# Nanobody substitutions against an archaeal methylated-DNA--protein-cysteine methyltransferase

Target, methylated-DNA--protein-cysteine methyltransferase: MGKLKYSTLKEITYTLLQLVPIGKVTTYKLLSEIVGKSPRLIGKVLAENKEIIVIPCHRVIKHSGDIGGYSLGIEFKKKLLEIEGLKICKIGNKLVVSKKNIVNLKEILELR

Starting nanobody (numbered sequentially, not by an antibody scheme): EVQLVESGGGLVQAGGSLRLSCVASGINISNNLLAWYRQPPGNERDWVATIIEDLTFYADSVKGRFTVSRDNAKNTLYLQMNSLEPEDTATYYCWDNKAKIWGQGTLVTVSS

Folding the sequences together gives this model.
């Protein structure tokens, strides 16, 4: 079985992110399932994005709805999501969006 | 016709300053998310700075040296670059996130 090059992994992941429309989000879990790599590796790939905003890594959140961290700070991520039309609530010390905003990339790609 | 036109690039000695302009035509950039990116010769295009309303965000490599601003009356985005280093040598592009358009770029060369 061939080894997937890291550069190819990054390219696939960034391409998938560009399918997530403005005002919607995806999750580390969904990306992990589609790409076939751990959520931690997905997180590393996202943190290495040099074309932030254009490649919308800010649209990746935790499955719980918690927007999570961002390499450039959580306030920046919050503002990017808000300008895109997402409503963010503070629940305790977490920033959360409704799970209704999660797009199912598997359905967009017609994967089962 | 909708376009972004960067200007103000040139050759400057290390430690010097330049001010880049990005003039928009055919589109109103007020309230848009605007950003500067740069592409060093032979390398990937990297994010530099973003302005969202009155908030500004910077890449770590330029924080404290570069200032992004906008003049809505002139429909123009600016990047003030101080304390320039040879590593800042790149073609600089502006980006309007709503229209999904790039400018043509302006070359900044910083000599040691």
């Amino acid at each position: 079985m061939g080894k997937l090059k890291y550069s190819t992994l990054k390219e696939i992941t960034y391409t998938l992110l560009q399918l997530v429309p403005i005002g919607k989000v995806t999750t580390y879990k969904l990306l992990s399932e589609i790409v076939g790599k751990s959520p931690r590796l997905i997180g590393k790939v996202l943190a290495e994005n040099k074309e932030i905003i254009v490649i919308p890594c800010h649209r990746v959140i935790k499955h719980s709805g918690d927007i999570g961290g961002y390499s450039l700070g959580i306030e920046f991520k919050k503002k990017l999501l808000e300008i895109e039309g997402l409503k963010i609530c503070k629940i305790g010390n977490k920033l959360v969006v409704s799970k209704k905003n999660i797009v199912n990339l598997k359905e967009i790609l017609e994967l089962r | 016709e909708v376009q972004l036109v960067e200007s103000g690039g040139g050759l400057v000695q290390a430690g010097g300053s330049l001010r880049l302009s990005c003039v928009a035509s055919g589109i109103n950039i007020s309230n848009n998310l605007l950003a500067w990116y740069r592409q060093p010769p032979g390398n990937e295009r990297d994010w530099v700075a973003t302005i969202i309303e009155d908030l500004t965000f910077y890449a770590d490599s330029v924080k404290g040296r570069f200032t992004v601003s906008r003049d809505n009356a002139k429909n123009t985005l600016y990047l003030q670059m101080n304390s320039l280093e040879p590593e800042d040598t790149a073609t600089y592009y502006c980006w309007d996130n709503k229209a999904k358009i790039w400018g043509q770029g302006t070359l900044v060369t910083v000599s040691s």

All structures and effects on binding described here come from computation, not experiment.

## F57→T

In the starting design, which is the first baseline, CDR2 residue F57 rests against target F76. With F57→T, the nanobody is predicted to bind more loosely. No reliable pose emerges, but threonine is probably too small to replace a ring against this helical phenylalanine.

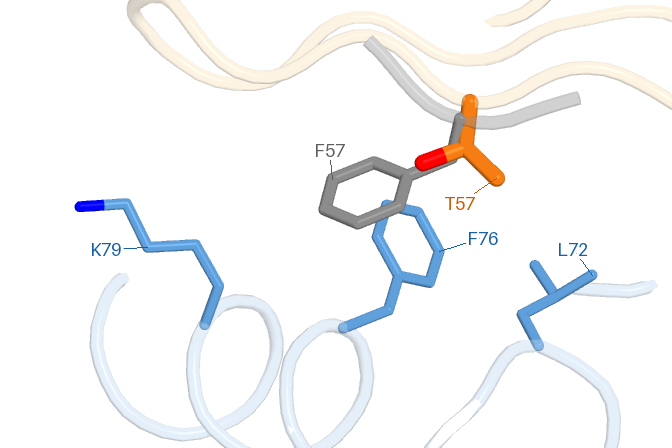
F57→T near target L72, F76 and K79, with the old side chain gray, the new one orange and target residues blue. Each close-up shows one of several predicted models, with close polar atoms joined by dashes; the text counts only contacts that most of the models share.

## L55→F

L55, also in CDR2, lies against target K79. Predicted binding improves, and this mutant becomes the baseline. F55 keeps that contact, while binder L33 and I52 both gain contact with target L80. A flat ring may cover the lysine's hydrocarbon stem better and settle the neighboring residues against the helix.

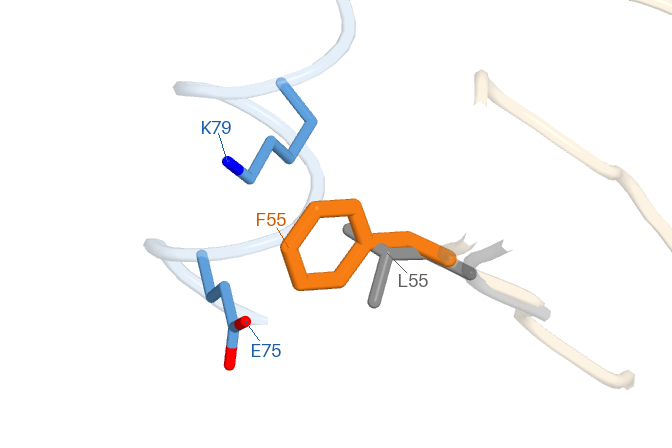
L55→F with target E75 and K79.

## I52→F

The binder's I52, in CDR2, nestles among target F76, K79, L80 and I83. For I52→F, the model expects binding to fall sharply. The mutant cannot be placed with confidence, and a likely cause is that the ring overfills a space that isoleucine already occupies well.

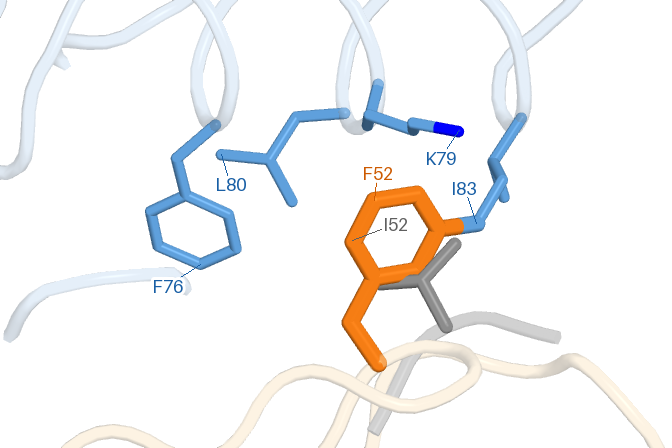
I52→F with target F76, K79, L80 and I83.

## L33→F

L33 in CDR1 touches a hydrophobic cluster of target I53, L80 and I83. The phenylalanine mutant is predicted to bind much more loosely, and its pose is uncertain. The side chain is still nonpolar, so size and shape are the probable obstacles.

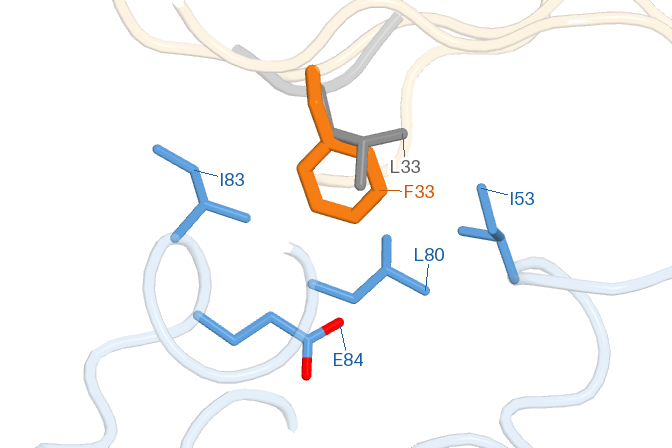
L33→F with target I53, L80, I83 and E84.

## N97→R

N97 in CDR3 sits against target I53 and hydrogen-bonds to target E84. Predicted binding is greatly weakened relative to the baseline, with no dependable pose. Arginine could in principle pair with the glutamate, but it may be too long to fit where the short amide does.

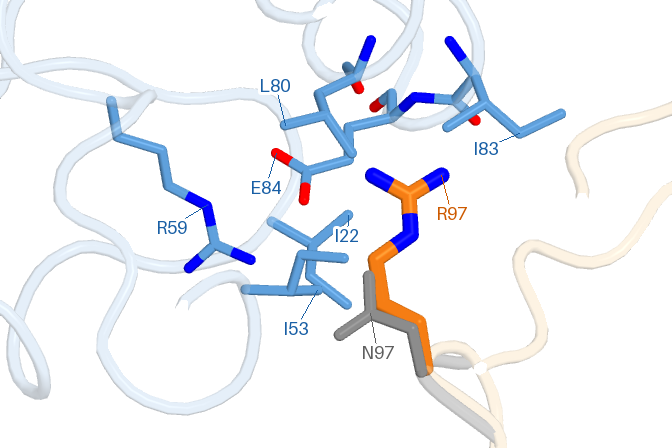
N97→R laid onto the baseline pose, with target I22, I53, R59, L80, I83 and E84.

## F55→Y

The binder's F55 lies along target K79. For F55→Y, the model expects binding to hold about steady, so F55 stays. Tyrosine keeps the packing and adds a hydrogen bond to the lysine. The ring seems to be what matters, perhaps because the new bond only replaces bonds to water.

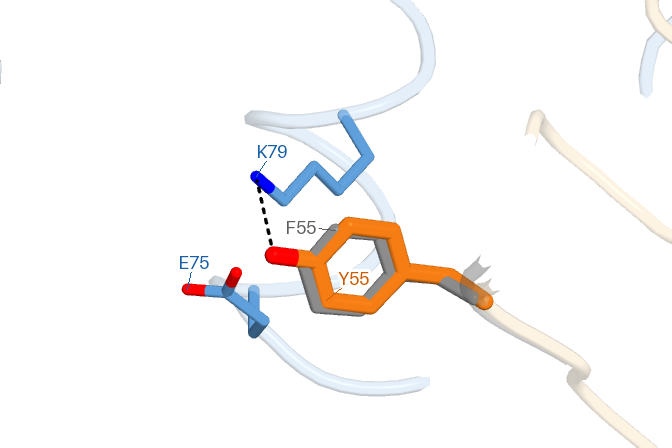
F55→Y with target E75 and K79.

## N97→D

This substitution puts an acid in place of the binder amide that touches target I53 and bonds to target E84. The mutant is predicted to bind more loosely and has no well-defined pose. Aspartate matches asparagine in size, but it lacks the hydrogen-bond donor and would probably repel the glutamate.

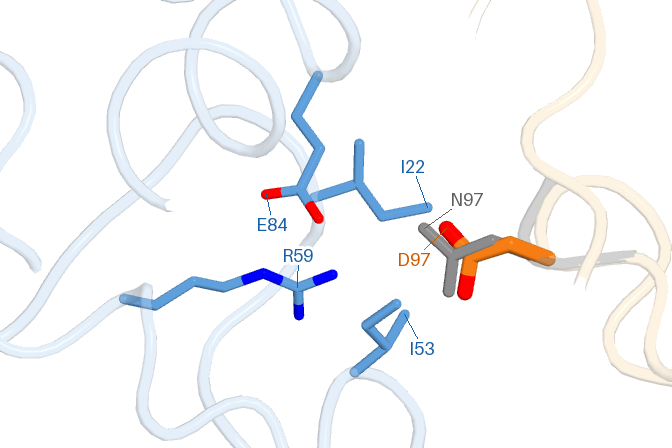
N97→D with target I22, I53, R59 and E84.

## I52→Y

Tyrosine replaces the binder isoleucine held between target F76, K79, L80 and I83. Computed binding is far weaker than the baseline's, and the pose is unresolved. Both aromatics fare poorly here, which suggests there is too little room for a ring.

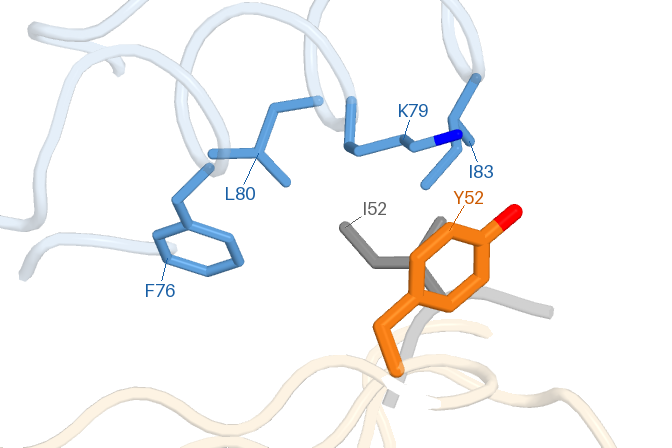
I52→Y with target F76, K79, L80 and I83.

## E53→I

E53 in CDR2 leans on target I83. For E53→I, the model expects a steep fall in binding and finds no convincing pose. The original contact does not explain this, since isoleucine should suit a nonpolar neighbor. The glutamate's charge or its effect on loop shape may matter more.

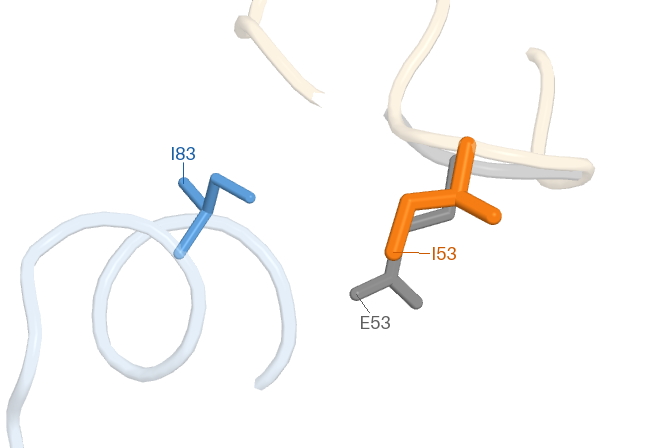
E53→I laid onto the baseline pose, with target I83.

## L33→V

Binder L33 reaches target I53, L80 and I83. With valine there, the nanobody is predicted to bind more loosely, and no trustworthy pose is found. Valine is shorter and branches nearer the backbone, so it may fit the cluster less snugly.

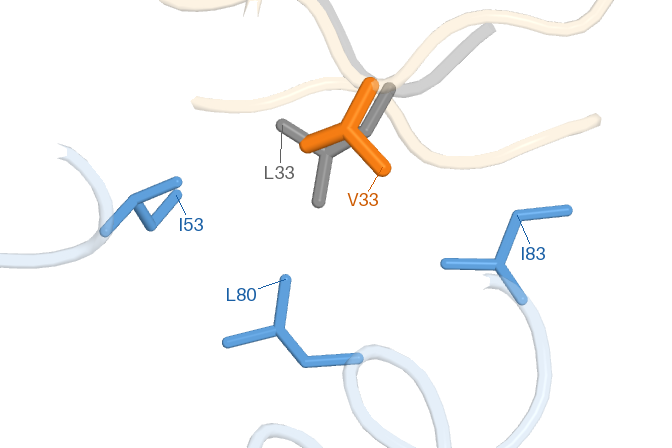
L33→V with target I53, L80 and I83.

## E53→F

An aromatic ring replaces the binder glutamate beside target I83. Predicted binding is strongly weakened, and the mutant has no settled placement. Two differently shaped nonpolar residues give the same result, which points to a role for the acidic group.

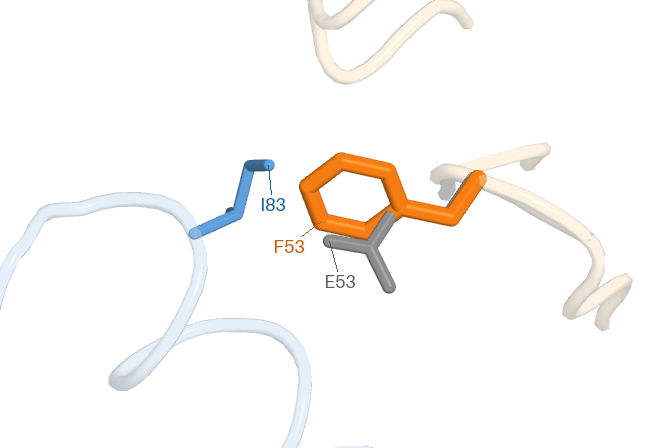
E53→F laid onto the baseline pose, with target I83.

## F57→Y

In the current baseline, binder F57 contacts target F76 and K79. For F57→Y, the model expects binding to rise, and Y57 joins F55 in the baseline. Y57 keeps only the contact with target F76, and binder I52 loses its own contact with that residue. These changes do not account for the gain, though the hydroxyl may suit a partly exposed site.

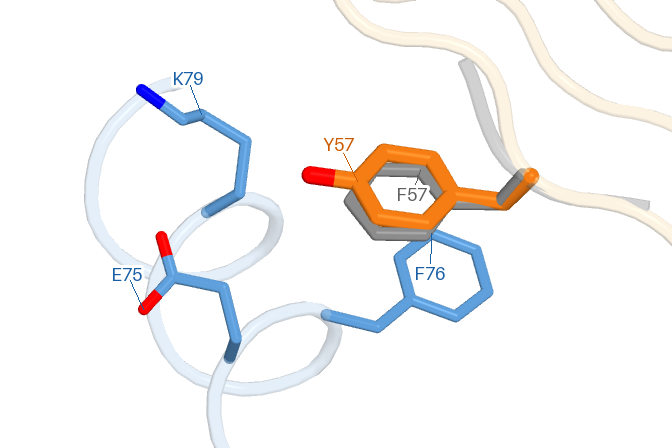
F57→Y with target E75, F76 and K79.

## Y57→T

The binder's Y57 rests on target F76. The threonine mutant is predicted to bind far more loosely and lacks a reliable pose. Threonine has a hydroxyl too, so a hydroxyl without the ring appears to be insufficient.

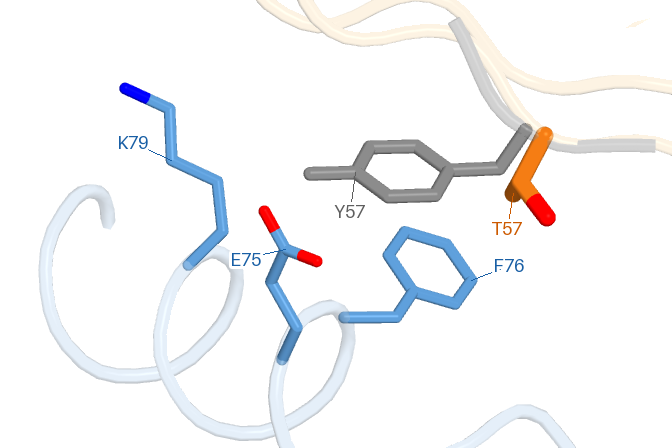
Y57→T with target E75, F76 and K79.

## T50→I

T50, at the start of CDR2, touches target I53 and F76. Computed binding is greatly weakened relative to the baseline. Binder I50 contacts target I52 instead of those two residues, and framework W47 loses its contact with target F76. The added bulk probably disturbs the packing around that phenylalanine.

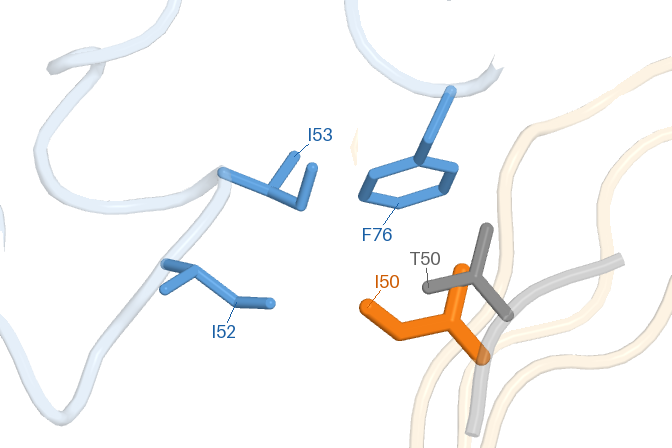
T50→I with target I52, I53 and F76.

## L33→V on the F55/Y57 baseline

In this baseline, binder L33 touches target I53 and I83. For L33→V, the model expects binding to fall a long way. Yet V33 contacts both of those and target L80, and binder I52 regains target F76. The contacts do not explain the loss, and touching more residues need not mean a better fit.

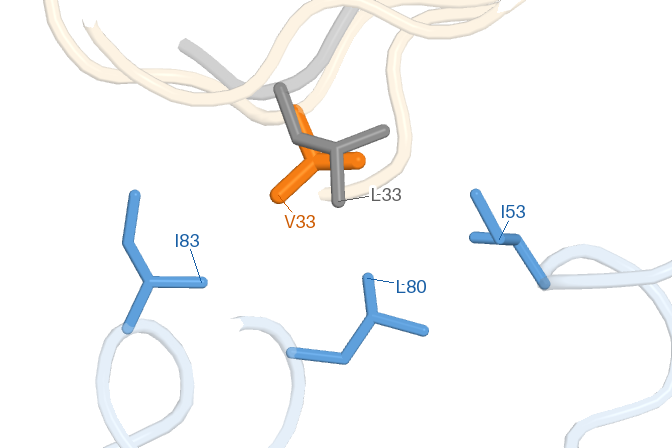
L33→V with target I53, L80 and I83.

## T50→N

Asparagine replaces the binder threonine lying against target I53 and F76. This mutant is predicted to bind much more loosely, and its placement is uncertain. A more polar and a more hydrophobic replacement both do badly, so threonine's compact shape may be what the site needs.

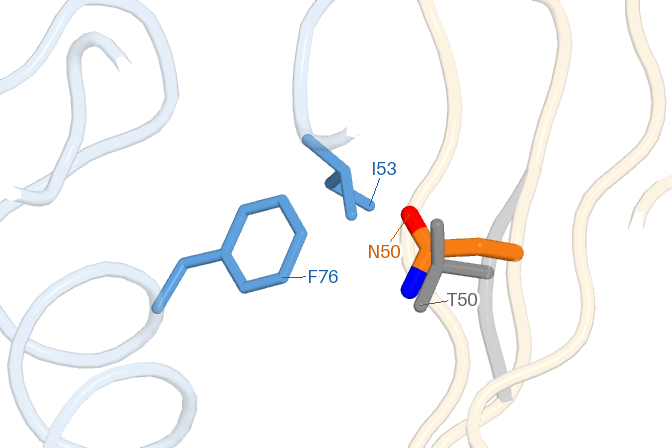
T50→N with target I53 and F76.

## L33→F on the F55/Y57 baseline

Phenylalanine takes the place of the binder leucine that meets target I53 and I83. Predicted binding is far weaker, with no credible pose. The result matches that on the earlier baseline, consistent with crowding that Y57 does not relieve.

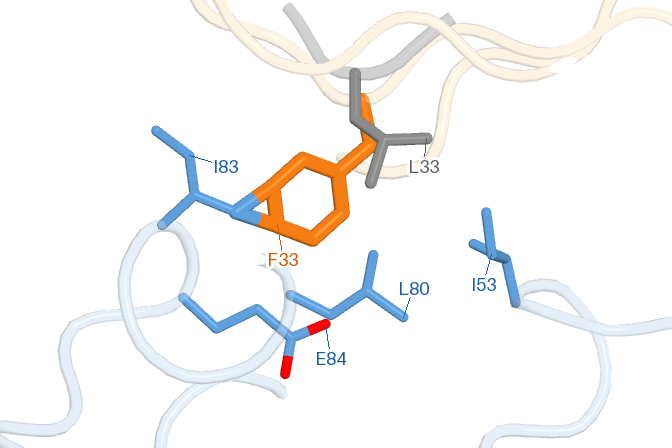
L33→F with target I53, L80, I83 and E84.

## L33→E

This substitution gives a negative charge to the binder position facing target I53 and I83. For L33→E, the model expects binding to drop steeply, and the pose is undetermined. Burying a carboxylate among nonpolar side chains is likely to be costly, especially near target E84.

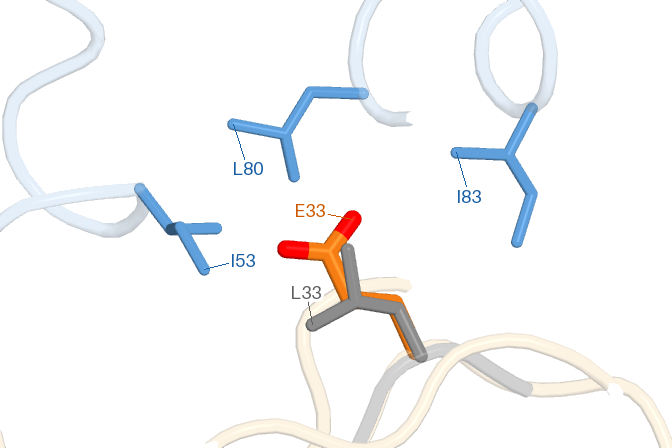
L33→E laid onto the baseline pose, with target I53, L80 and I83.

## K98→F

K98 in CDR3 makes no consistent contact with the target. With K98→F, the nanobody is predicted to bind much more tightly, and the mutant becomes the baseline. F98 settles against target loop residue I22, and binder I52 recovers its contact with target F76. The ring probably extends the interface over nonpolar surface that the lysine left unused.

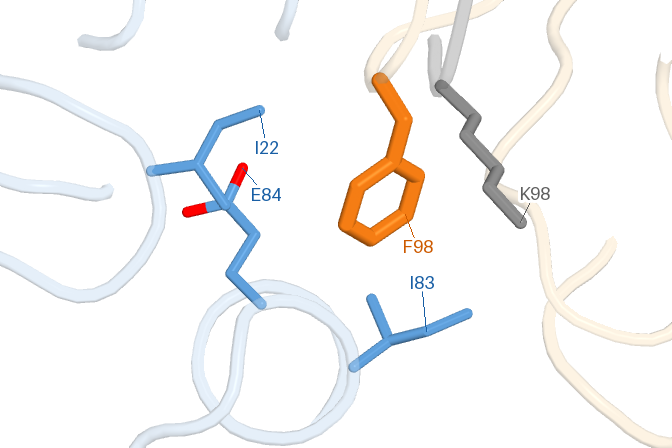
K98→F with target I22, I83 and E84.

## L55→F/F57→Y/K98→F

The best design overall carries these three substitutions. It has a confidently modelled interface and is predicted to bind far better than the starting nanobody.

Final nanobody: EVQLVESGGGLVQAGGSLRLSCVASGINISNNLLAWYRQPPGNERDWVATIIEDFTYYADSVKGRFTVSRDNAKNTLYLQMNSLEPEDTATYYCWDNFAKIWGQGTLVTVSS

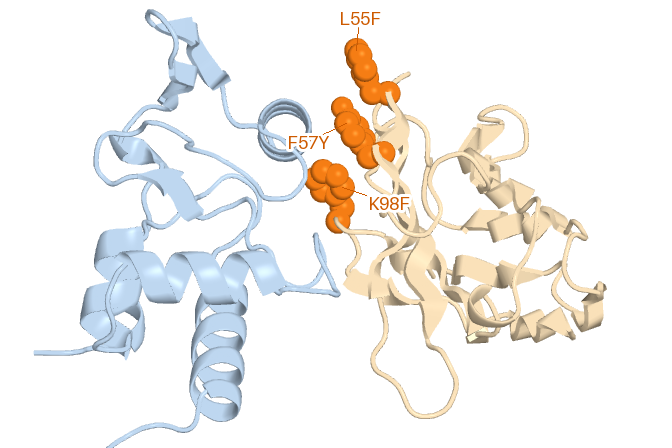
The final complex, with the target pale blue, the binder pale orange and side chains that differ from the start as orange spheres.

## What the predictions favor against this target

The predictions favor a close fit to the nonpolar surface formed by target I53 and helical F76, L80 and I83. The binder covers it with L33, T50 and I52, and every replacement tried there lowers predicted binding. Around this core, aromatic rings are favored: phenylalanine or tyrosine at binder position 55 against target K79, tyrosine at 57 against target F76, and phenylalanine at 98 against target I22.

Two polar binder residues also appear worth keeping. N97 hydrogen-bonds to target E84, and E53 forms a salt bridge with target K79 in the final model, which may explain why nonpolar replacements fare badly.

The rest of the interface is untested by substitution. Binder Y37, W95 and W102 meet target V54, and Y37 also bonds to the backbone of target I52. Binder R45 forms a salt bridge with target E51, and binder D46 touches target K50. Binder W47 makes a backbone hydrogen bond to that lysine and lies against target I52, L72 and F76.

On the binder, the predictions argue against rings at 33 or 52, a shorter or acidic side chain at 33, larger residues at 50, nonpolar residues at 53, loss of the ring at 57, and a charge of either sign at 97.